Substitutions in an antibody Fv against a biotin carboxyl carrier protein

The target was the biotin carboxyl carrier protein subunit of acetyl-CoA carboxylase from Micrococcales, possibly just one domain of it. The site was a patch of strands and loops mixing small hydrophobic side chains with charged ones.

Target sequence: LRPLSRRGRMQRRLAERERASGPSQPEGRAPMPGSIVAVHVADGDVVHAGDPLVSIEAMKMEHPVLAPHDGTVHLLVALGDQVRRDQPVARVSEQETA

Starting heavy and light chains: VH: QVQLQESGAELVRPGASVKLSCKASGYTSTNYYINWVKQRPGQGLEWIGNIYTRDGRTNYNQKFKDKATLTVDKSSNTAYIQLSSPTSEDSAVYYCTRTDSGVPYWGQGTTLTVSA VL: DIQLTQSPALMSASPGEKVTMTCSASSSVENIYWYQQKPRSSPKPWIYLTSRLASGVPARFSGSGSGTSYSLTISSMEAEDAATYYCQQTSDGPWTFGGGTKLELK

Computed backbone of the complex, before any changes:
Amino acid sequence: LRPLSRRGRMQRRLAERERASGPSQPEGRAPMPGSIVAVHVADGDVVHAGDPLVSIEAMKMEHPVLAPHDGTVHLLVALGDQVRRDQPVARVSEQETA
Amino acid sequence: QVQLQESGAELVRPGASVKLSCKASGYTSTNYYINWVKQRPGQGLEWIGNIYTRDGRTNYNQKFKDKATLTVDKSSNTAYIQLSSPTSEDSAVYYCTRTDSGVPYWGQGTTLTVSA
Amino acid sequence: DIQLTQSPALMSASPGEKVTMTCSASSSVENIYWYQQKPRSSPKPWIYLTSRLASGVPARFSGSGSGTSYSLTISSMEAEDAATYYCQQTSDGPWTFGGGTKLELK
């Protein structure tokens, strides 16, 4: 019963998925340059909007990056990585089942 | 240094429900998923499902949803898998796993033997 | 479900040879994880987030790939590398493992 499975949605992500997912911004991004000092989720975890994903240390302060919405986490960085401003650190894709 | 200590090997008769445990210790946050993985002798690995330690929410592989029940006791940092109506096909090593900072940690595995 | 197909199922290599094994996904995934397993032992995390080596893994190992095609490479085979290697995806539920590549010392 899933001919409209995640597979079908994924094949459209690069080509022409803007019809459904273009305005949705699934990525958590670094608000400033810094280092990843904590990773609060695992790749593949189901999270809720507002859950912390990672923490970035900049100027001796920690800044959490939060999930923009519910979904499945896809980590793009690891503990100790150096990140630039606006670098994606995690992607949260919507999950049909919780 | 996350450590996952699994309960000892079990020998059960068919149909006798069994419950395996996985206790987390060492460096741990309080809220994380515990995953369970099955490995039959000489065969590959199957993900059974996971459970979130904060609120007990679960995600199951559909293949196992009628076989396995995952629970957690947050006060003791112990996760459980209960297998209903075991058959010889349930004889396997059962691993619990947890990821911390992107890296999975695995328990030592619990061998379940269902005498048929 | 995303099916992972590992190739070859069985291979052998002499010390010093380059080893490459593959993991193909039935649909695109974000990352592949690799595990090394020796007899009577639990799987050990080996490569995470596609290309990052787990702690203690020798630098001769590397991982690469994207989309549906991923690989694990050993630049120069050592006797201790003989083991079964499994790939895993966590991009889509249910999470799945490949069937394994058994690497033997020749």
């Amino acid at each position: 019963l899933r001919p409209l499975s995640r597979r079908g949605r994924m094949q459209r992500r690069l080509a022409e998925r803007e019809r459904a997912s273009g305005p949705s911004q699934p990525e958590g991004r670094a608000p400033m340059p810094g280092s990843i000092v904590a990773v609060h989720v695992a790749d593949g975890d189901v999270v809720h909007a507002g859950d912390p994903l990672v923490s970035i240390e900049a100027m001796k302060m920690e800044h959490p990056v939060l999930a923009p919405h519910d979904g499945t986490v896809h980590l793009l960085v690891a503990l100790g990585d150096q990140v630039r401003r606006d670098q994606p650190v995690a992607r949260v894709s919507e999950q049909e089942t919780a | 240094q996350v450590q996952l200590q699994e309960s000892g090997a079990e020998l059960v008769r068919p149909g006798a429900s069994v419950k395996l445990s996985c206790k987390a210790s060492g460096y741990t946050s309080t809220n994380y998923y515990i995953n369970w993985v099955k490995q039959r002798p000489g065969q590959g690995l199957e993900w059974i499902g996971n459970i979130y330690t904060r609120d007990g929410r679960t995600n199951y592989n559909q293949k196992f949803k009628d076989k396995a029940t995952l629970t957690v006791d947050k006060s003791s940092n112990t996760a459980y898998i209960q297998l209903s109506s075991p058959t010889s096909e349930d004889s396997a090593v059962y691993y619990c796993t947890r990821t911390d900072s992107g890296v999975p940690y695995w328990g030592q595995g619990t061998t379940l033997t269902v005498s048929a | 479900d995303i099916q992972l197909t590992q190739s070859p199922a069985l291979m052998s290599a002499s010390p010093g040879e380059k080893v490459t094994m593959t993991c193909s996904a039935s649909s695109s995934v974000e990352n592949i994880y690799w595990y090394q397993q020796k007899p009577r032992s639990s799987p050990k995390p080996w490569i995470y987030l596609t290309s990052r080596l787990a702690s203690g893994v020798p630098a001769r190992f590397s991982g690469s790939g994207s989309g549906t095609s991923y690989s694990l490479t050993i630049s120069s085979m050592e006797a201790e590398d003989a083991a079964t290697y499994y790939c895993q995806q966590t991009s889509d539920g249910p999470w799945t493992f490949g069937g394994g590549t058994k690497l033997e010392l020749k």

Numbering runs sequentially along each chain, without an antibody scheme. Every structure and binding effect here is a model's plausible estimate, and none was measured. Each mutant was built on, and compared with, the best design so far, called the incumbent.

Mutant 1. Heavy Y33→A removed a CDR-H1 ring that packed against target D45 and V46 and hydrogen-bonded to the V46 backbone. Predicted affinity was essentially unchanged, and the starting design stayed the incumbent. The alanine made no steady contact, but heavy Y52 picked up a bond to the same backbone, which may have offset the loss.

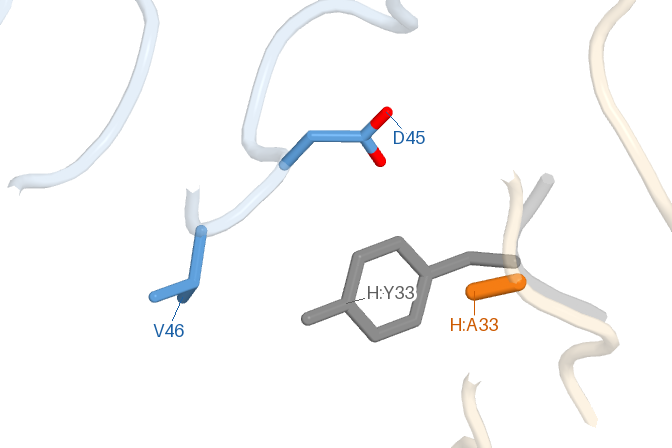
Heavy Y33→A beside target D45 and V46, with the old side chain gray, the new one orange and target residues blue. Each close-up shows one of several predicted models, with close polar atoms joined by dashes; a bond that most other predictions lack is treated as absent in the text.

Mutant 2. Light T90→S took a methyl group from a CDR-L3 residue that hydrogen-bonded to target D43. The modelled interface deteriorated sharply, and the substitution was set aside. No reliable pose emerged. Serine keeps the hydroxyl, so the contacts offered no explanation for so large an effect.

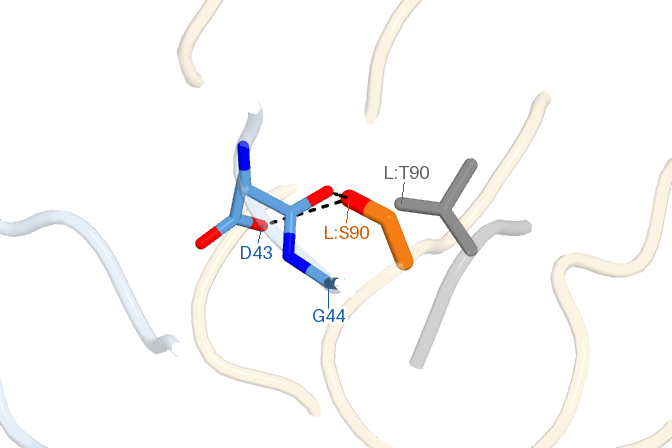
Light T90→S near target D43 and G44.

Mutant 3. Heavy Y33→W, I34→M and S101→N were combined with light T90→S. Heavy Y33 lay against target D45 and V46, heavy I34 had no steady contact, heavy S101 grazed target V39 and L79, and light T90 bonded to target D43. This mutant was predicted to bind more tightly and became the incumbent, with all four carried forward. Heavy W33 packed on target D45, heavy M34 made no contact, and heavy N101 bonded to the target V39 backbone while resting against L79. Light S90 bonded to the target D43 backbone and light N31 gained a bond to D43, though light W95 left target G44. The longer reach of asparagine may have helped, but no single substitution could be credited. Serine at light 90 evidently depended on its context.

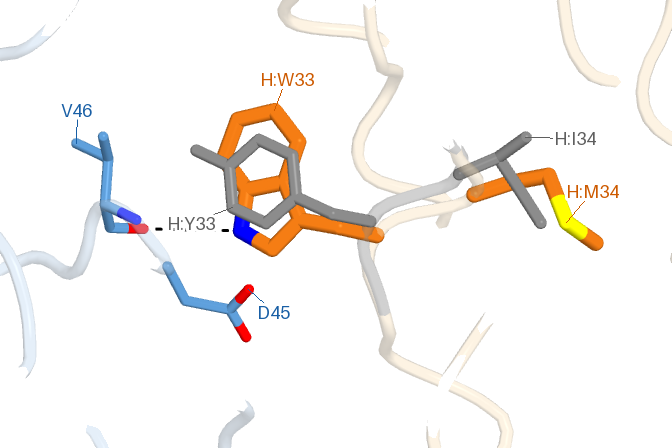
Heavy Y33→W and I34→M, with target D45 and V46.

Mutant 4. Heavy N59→Y changed a CDR-H2 residue with no steady contact, and light S90→E replaced the serine bonded to the target D43 backbone. Predicted affinity decreased steeply, and neither was kept. The complex could not be placed with confidence. A glutamate beside target D43 would plausibly be crowded and repelled, although the tyrosine could also have contributed.

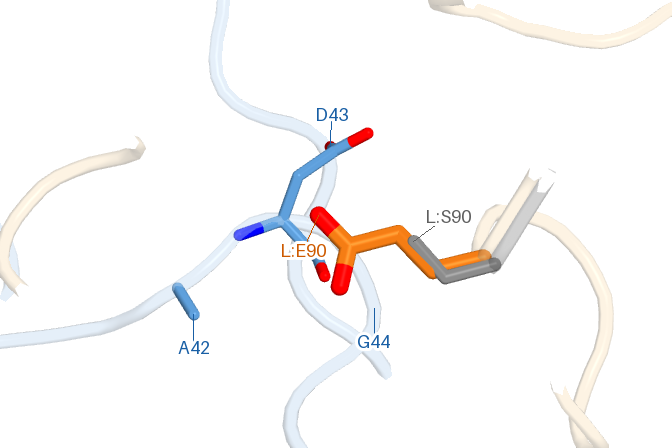
Light S90→E laid onto the earlier design's pose, beside target A42, D43 and G44.

Mutant 5. The light chain received N31→S, Y33→R, L49→S and S91→T. Light N31 and Y33 both hydrogen-bonded to target D43, and light N31 also to the target L75 backbone. Light Y33 and L49 packed against target D43, while light S91 brushed target D43, T72 and H74. The mutant underperformed badly in silico and was dropped. It gave no trustworthy pose. Arginine might seem a natural partner for aspartate, but changing so much around D43 probably dismantled a fitted pocket.

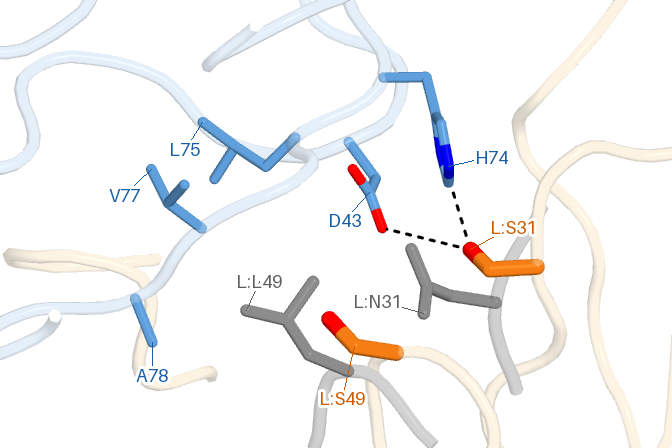
Light N31→S and L49→S, with target D43, H74, L75, V77 and A78.

Mutant 6. Heavy N101→I replaced the amide that bonded to the target V39 backbone and lay against L79. Light R52→V replaced a CDR-L2 arginine that packed on target A78 and formed a salt bridge with D81. The pair was predicted to bind far more weakly, so the incumbent stood. The pose was uncertain. Neither hydrophobic side chain could supply its predecessor's polar interaction, a likely cost that could not be divided between them.

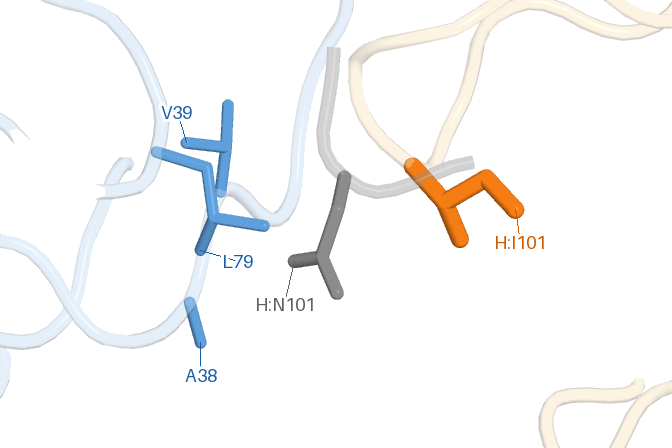
Heavy N101→I laid onto the earlier design's pose, near target A38, V39 and L79.

Mutant 7. Heavy R57→N shortened a CDR-H2 residue hydrogen-bonded to target H48, and light G93→N added a side chain where there was no steady contact. The modelled interface held about level, and neither was adopted. Neither asparagine engaged the target. Light S90 gained a bond to target D43 as light N31 lost one, and light W95 returned to target G44. The H48 bond appeared dispensable here.

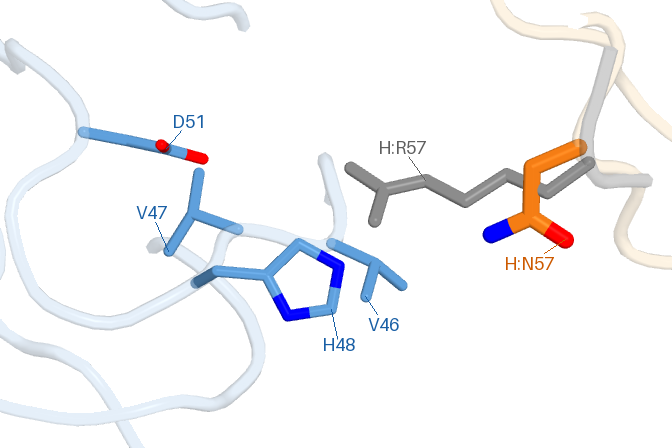
Heavy R57→N near target V46, V47, H48 and D51.

Mutant 8. Heavy T99→N altered a CDR-H3 residue packed against target A42. Predicted affinity stayed about the same, leaving the incumbent in place. The asparagine kept that packing, while light N31 and L49 lost their contacts with target D43. Either small polar side chain seemed to fit against the alanine.

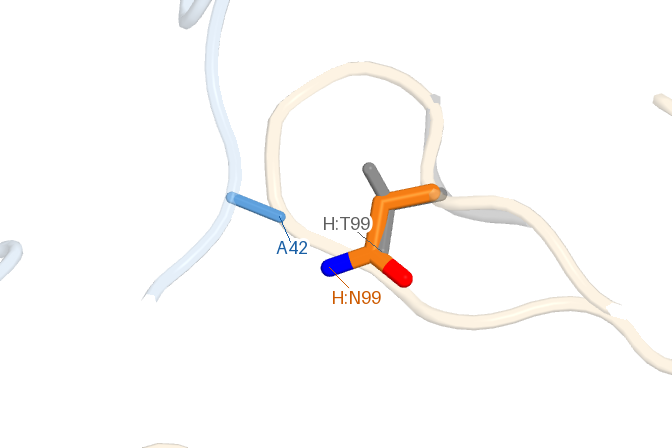
Heavy T99→N beside target A42.

Mutant 9. Heavy T99→N, at the contact with target A42, was paired with light P94→G, at a CDR-L3 position with no steady contact. The mutant outperformed the incumbent in silico and replaced it, carrying both forward. Heavy N99 packed on target A42, light G94 touched nothing steadily, and light N31 lost its bond to the target L75 backbone. Since the asparagine alone had been neutral, the glycine made the difference, at least in this pairing. The contacts did not show why, though removing proline may have let the loop relax.

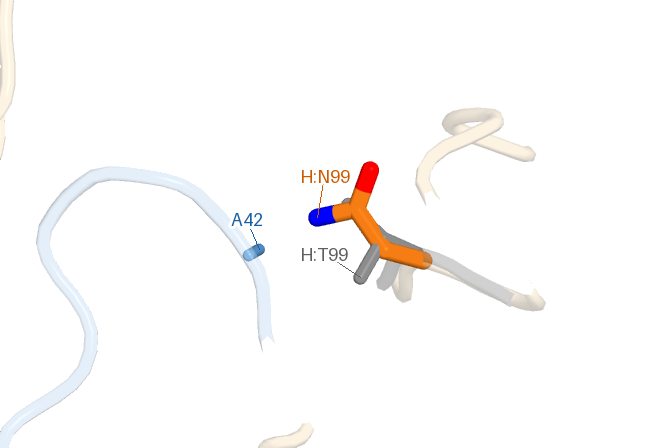
Heavy T99→N against target A42.

Mutant 10. Heavy N101→T came with light R52→G, S91→I and G93→F. Heavy N101 held target V39 and L79, and light R52 held target A78 and D81. Light S91 skimmed target T72 and H74, and light G93 skimmed target G44, V46 and T72. A large decrease in predicted affinity followed, and all four were discarded. No dependable pose was found. Losing the salt bridge, shortening the asparagine and crowding CDR-L3 were all possible causes.

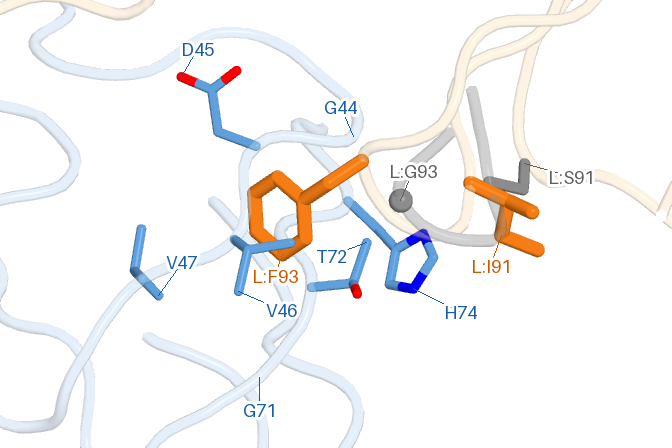
Light G93→F and S91→I laid onto the earlier design's pose, near target G44, V46, T72 and H74.

Mutant 11. Heavy P104→E changed a CDR-H3 proline with no steady target contact. Predicted affinity increased, and this mutant became the incumbent. The glutamate made no steady contact either, so the gain went unexplained, although an effect on loop shape or chain pairing was conceivable.

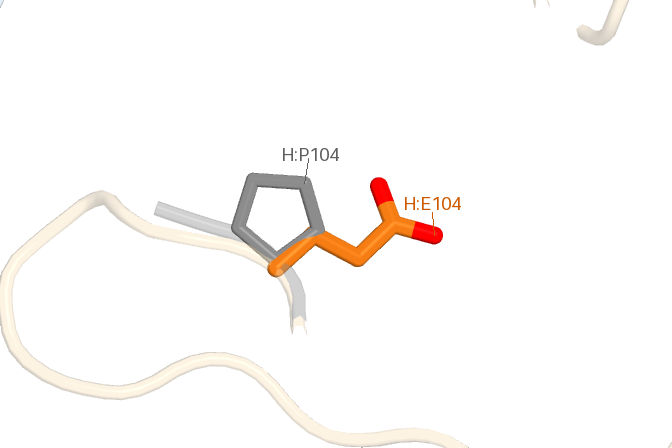
Heavy P104→E, with no target residue close enough to be drawn.

Mutant 12. Heavy W33→Y and N101→L were made with light Y33→T and R52→K. In this incumbent, heavy W33 packed on target D45 and V46 and bonded to the V46 backbone. Heavy N101 engaged target V39 and L79, light Y33 target D43, and light R52 target A78 and D81. The modelled interface deteriorated severely, and nothing was retained. The model settled on no convincing pose. Lysine kept the charge and tyrosine had served at heavy 33 before, but disturbing four contacts together was probably too much.

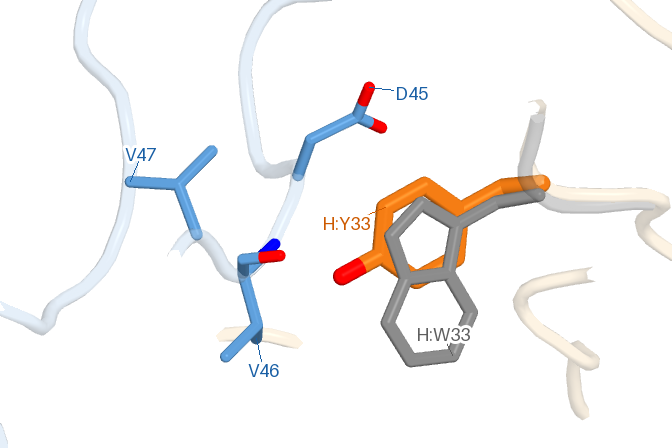
Heavy W33→Y laid onto the earlier design's pose, beside target D45, V46 and V47.

Mutant 13. Heavy R57→L and G102→A accompanied light Y33→R and Y48→W. Heavy R57 bonded to target H48 and the V46 backbone and packed on H48, while light Y33 bonded to and packed on target D43. Heavy G102 grazed target V39, and light Y48, in the framework, grazed target A78. The mutant was predicted to bind much more weakly and was rejected. Heavy L57 only brushed target L1, and light R33 bonded to the target D43 backbone without a salt bridge. Heavy A102, light W48 and light L49 gained packing on target V39, A78 and D43, respectively. That apparently could not make up for what was lost. Since heavy 57 had tolerated asparagine, the missing light-chain ring was a reasonable but unproven suspect.

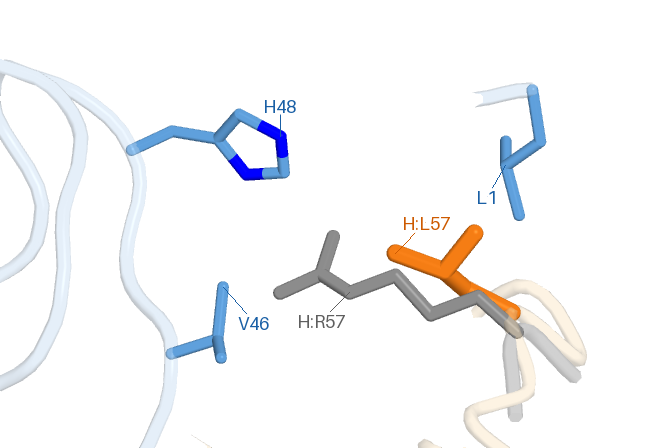
Heavy R57→L with target L1, V46 and H48.

Mutant 14. Light Y33→H put a smaller ring in place of the tyrosine that bonded to and packed on target D43. The modelled interface improved, making this the incumbent. Histidine kept both interactions, light L49 gained packing on target D43, and light S90 added a bond to it. The compact ring may have let its neighbours close in around the aspartate.

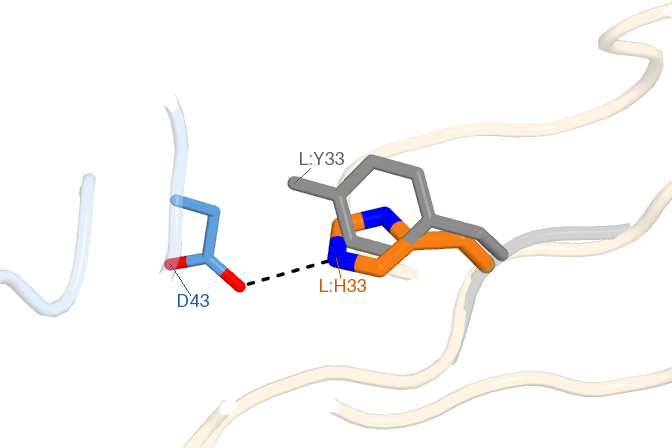
Light Y33→H beside target D43.

Mutant 15. Light R52→Q removed the charge from the residue that packed on target A78 and paired with D81. Light D92→G removed a side chain that just reached target T72 and Q95. In silico the mutant underperformed by a wide margin, and the incumbent stood. Light Q52 only grazed target A78, and light G92 made no steady contact. The lost salt bridge was the likelier cause, though the glycine was not tested alone.

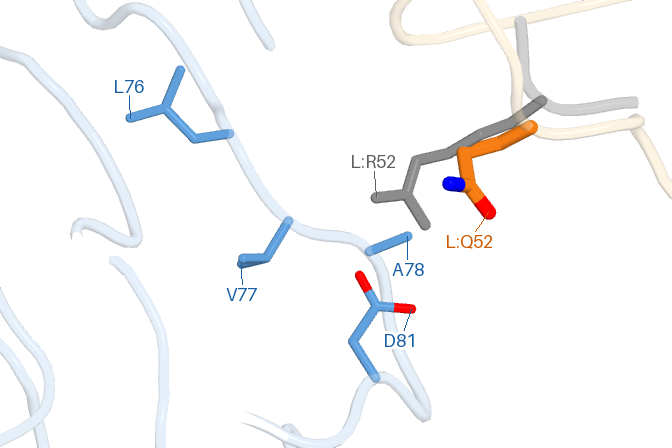
Light R52→Q near target L76, V77, A78 and D81.

Mutant 14 was the best overall, predicted to bind far more tightly than the start, with a confidently modelled interface. It carried heavy Y33→W, I34→M, T99→N, S101→N and P104→E, and light Y33→H, T90→S and P94→G.

Final heavy and light chains: VH: QVQLQESGAELVRPGASVKLSCKASGYTSTNYWMNWVKQRPGQGLEWIGNIYTRDGRTNYNQKFKDKATLTVDKSSNTAYIQLSSPTSEDSAVYYCTRNDNGVEYWGQGTTLTVSA VL: DIQLTQSPALMSASPGEKVTMTCSASSSVENIHWYQQKPRSSPKPWIYLTSRLASGVPARFSGSGSGTSYSLTISSMEAEDAATYYCQQSSDGGWTFGGGTKLELK

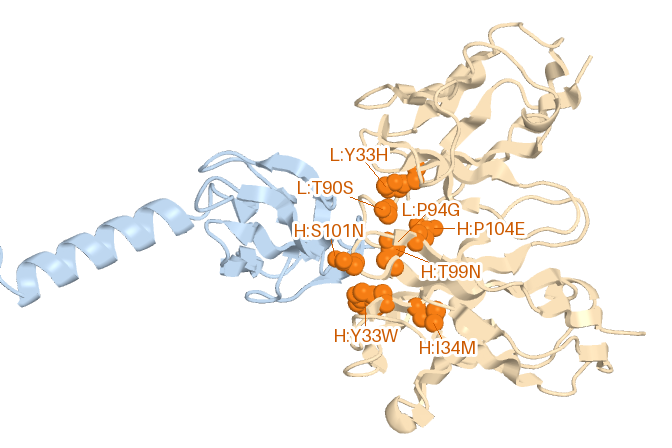
The whole final complex, with the target pale blue, the binder pale orange and side chains that differ from the start as orange spheres.

The predictions favored a snug pocket around target D43, with a hydrogen-bonding ring at light 33 (histidine over tyrosine), a small hydroxyl side chain at light 90 and leucine packing at light 49. They also favored arginine at light 52, facing target D81, and asparagine at heavy 101, facing the target V39 backbone and L79. Every mutant that replaced either fared far worse, though always with other substitutions present. Light E30 paired with target R91 and light N31 bonded to the target L75 backbone. Heavy W33 and R57 covered target D45, V46 and H48, an edge that tolerated some change, and heavy 99 took threonine or asparagine against target A42. Replacing the prolines at light 94 and heavy 104 helped without direct contact. The predictions argued against an acid at light 90, arginine at light 33, bulk at light 91 and 93 together, and trading several polar contacts at once, although each warning came from combined substitutions.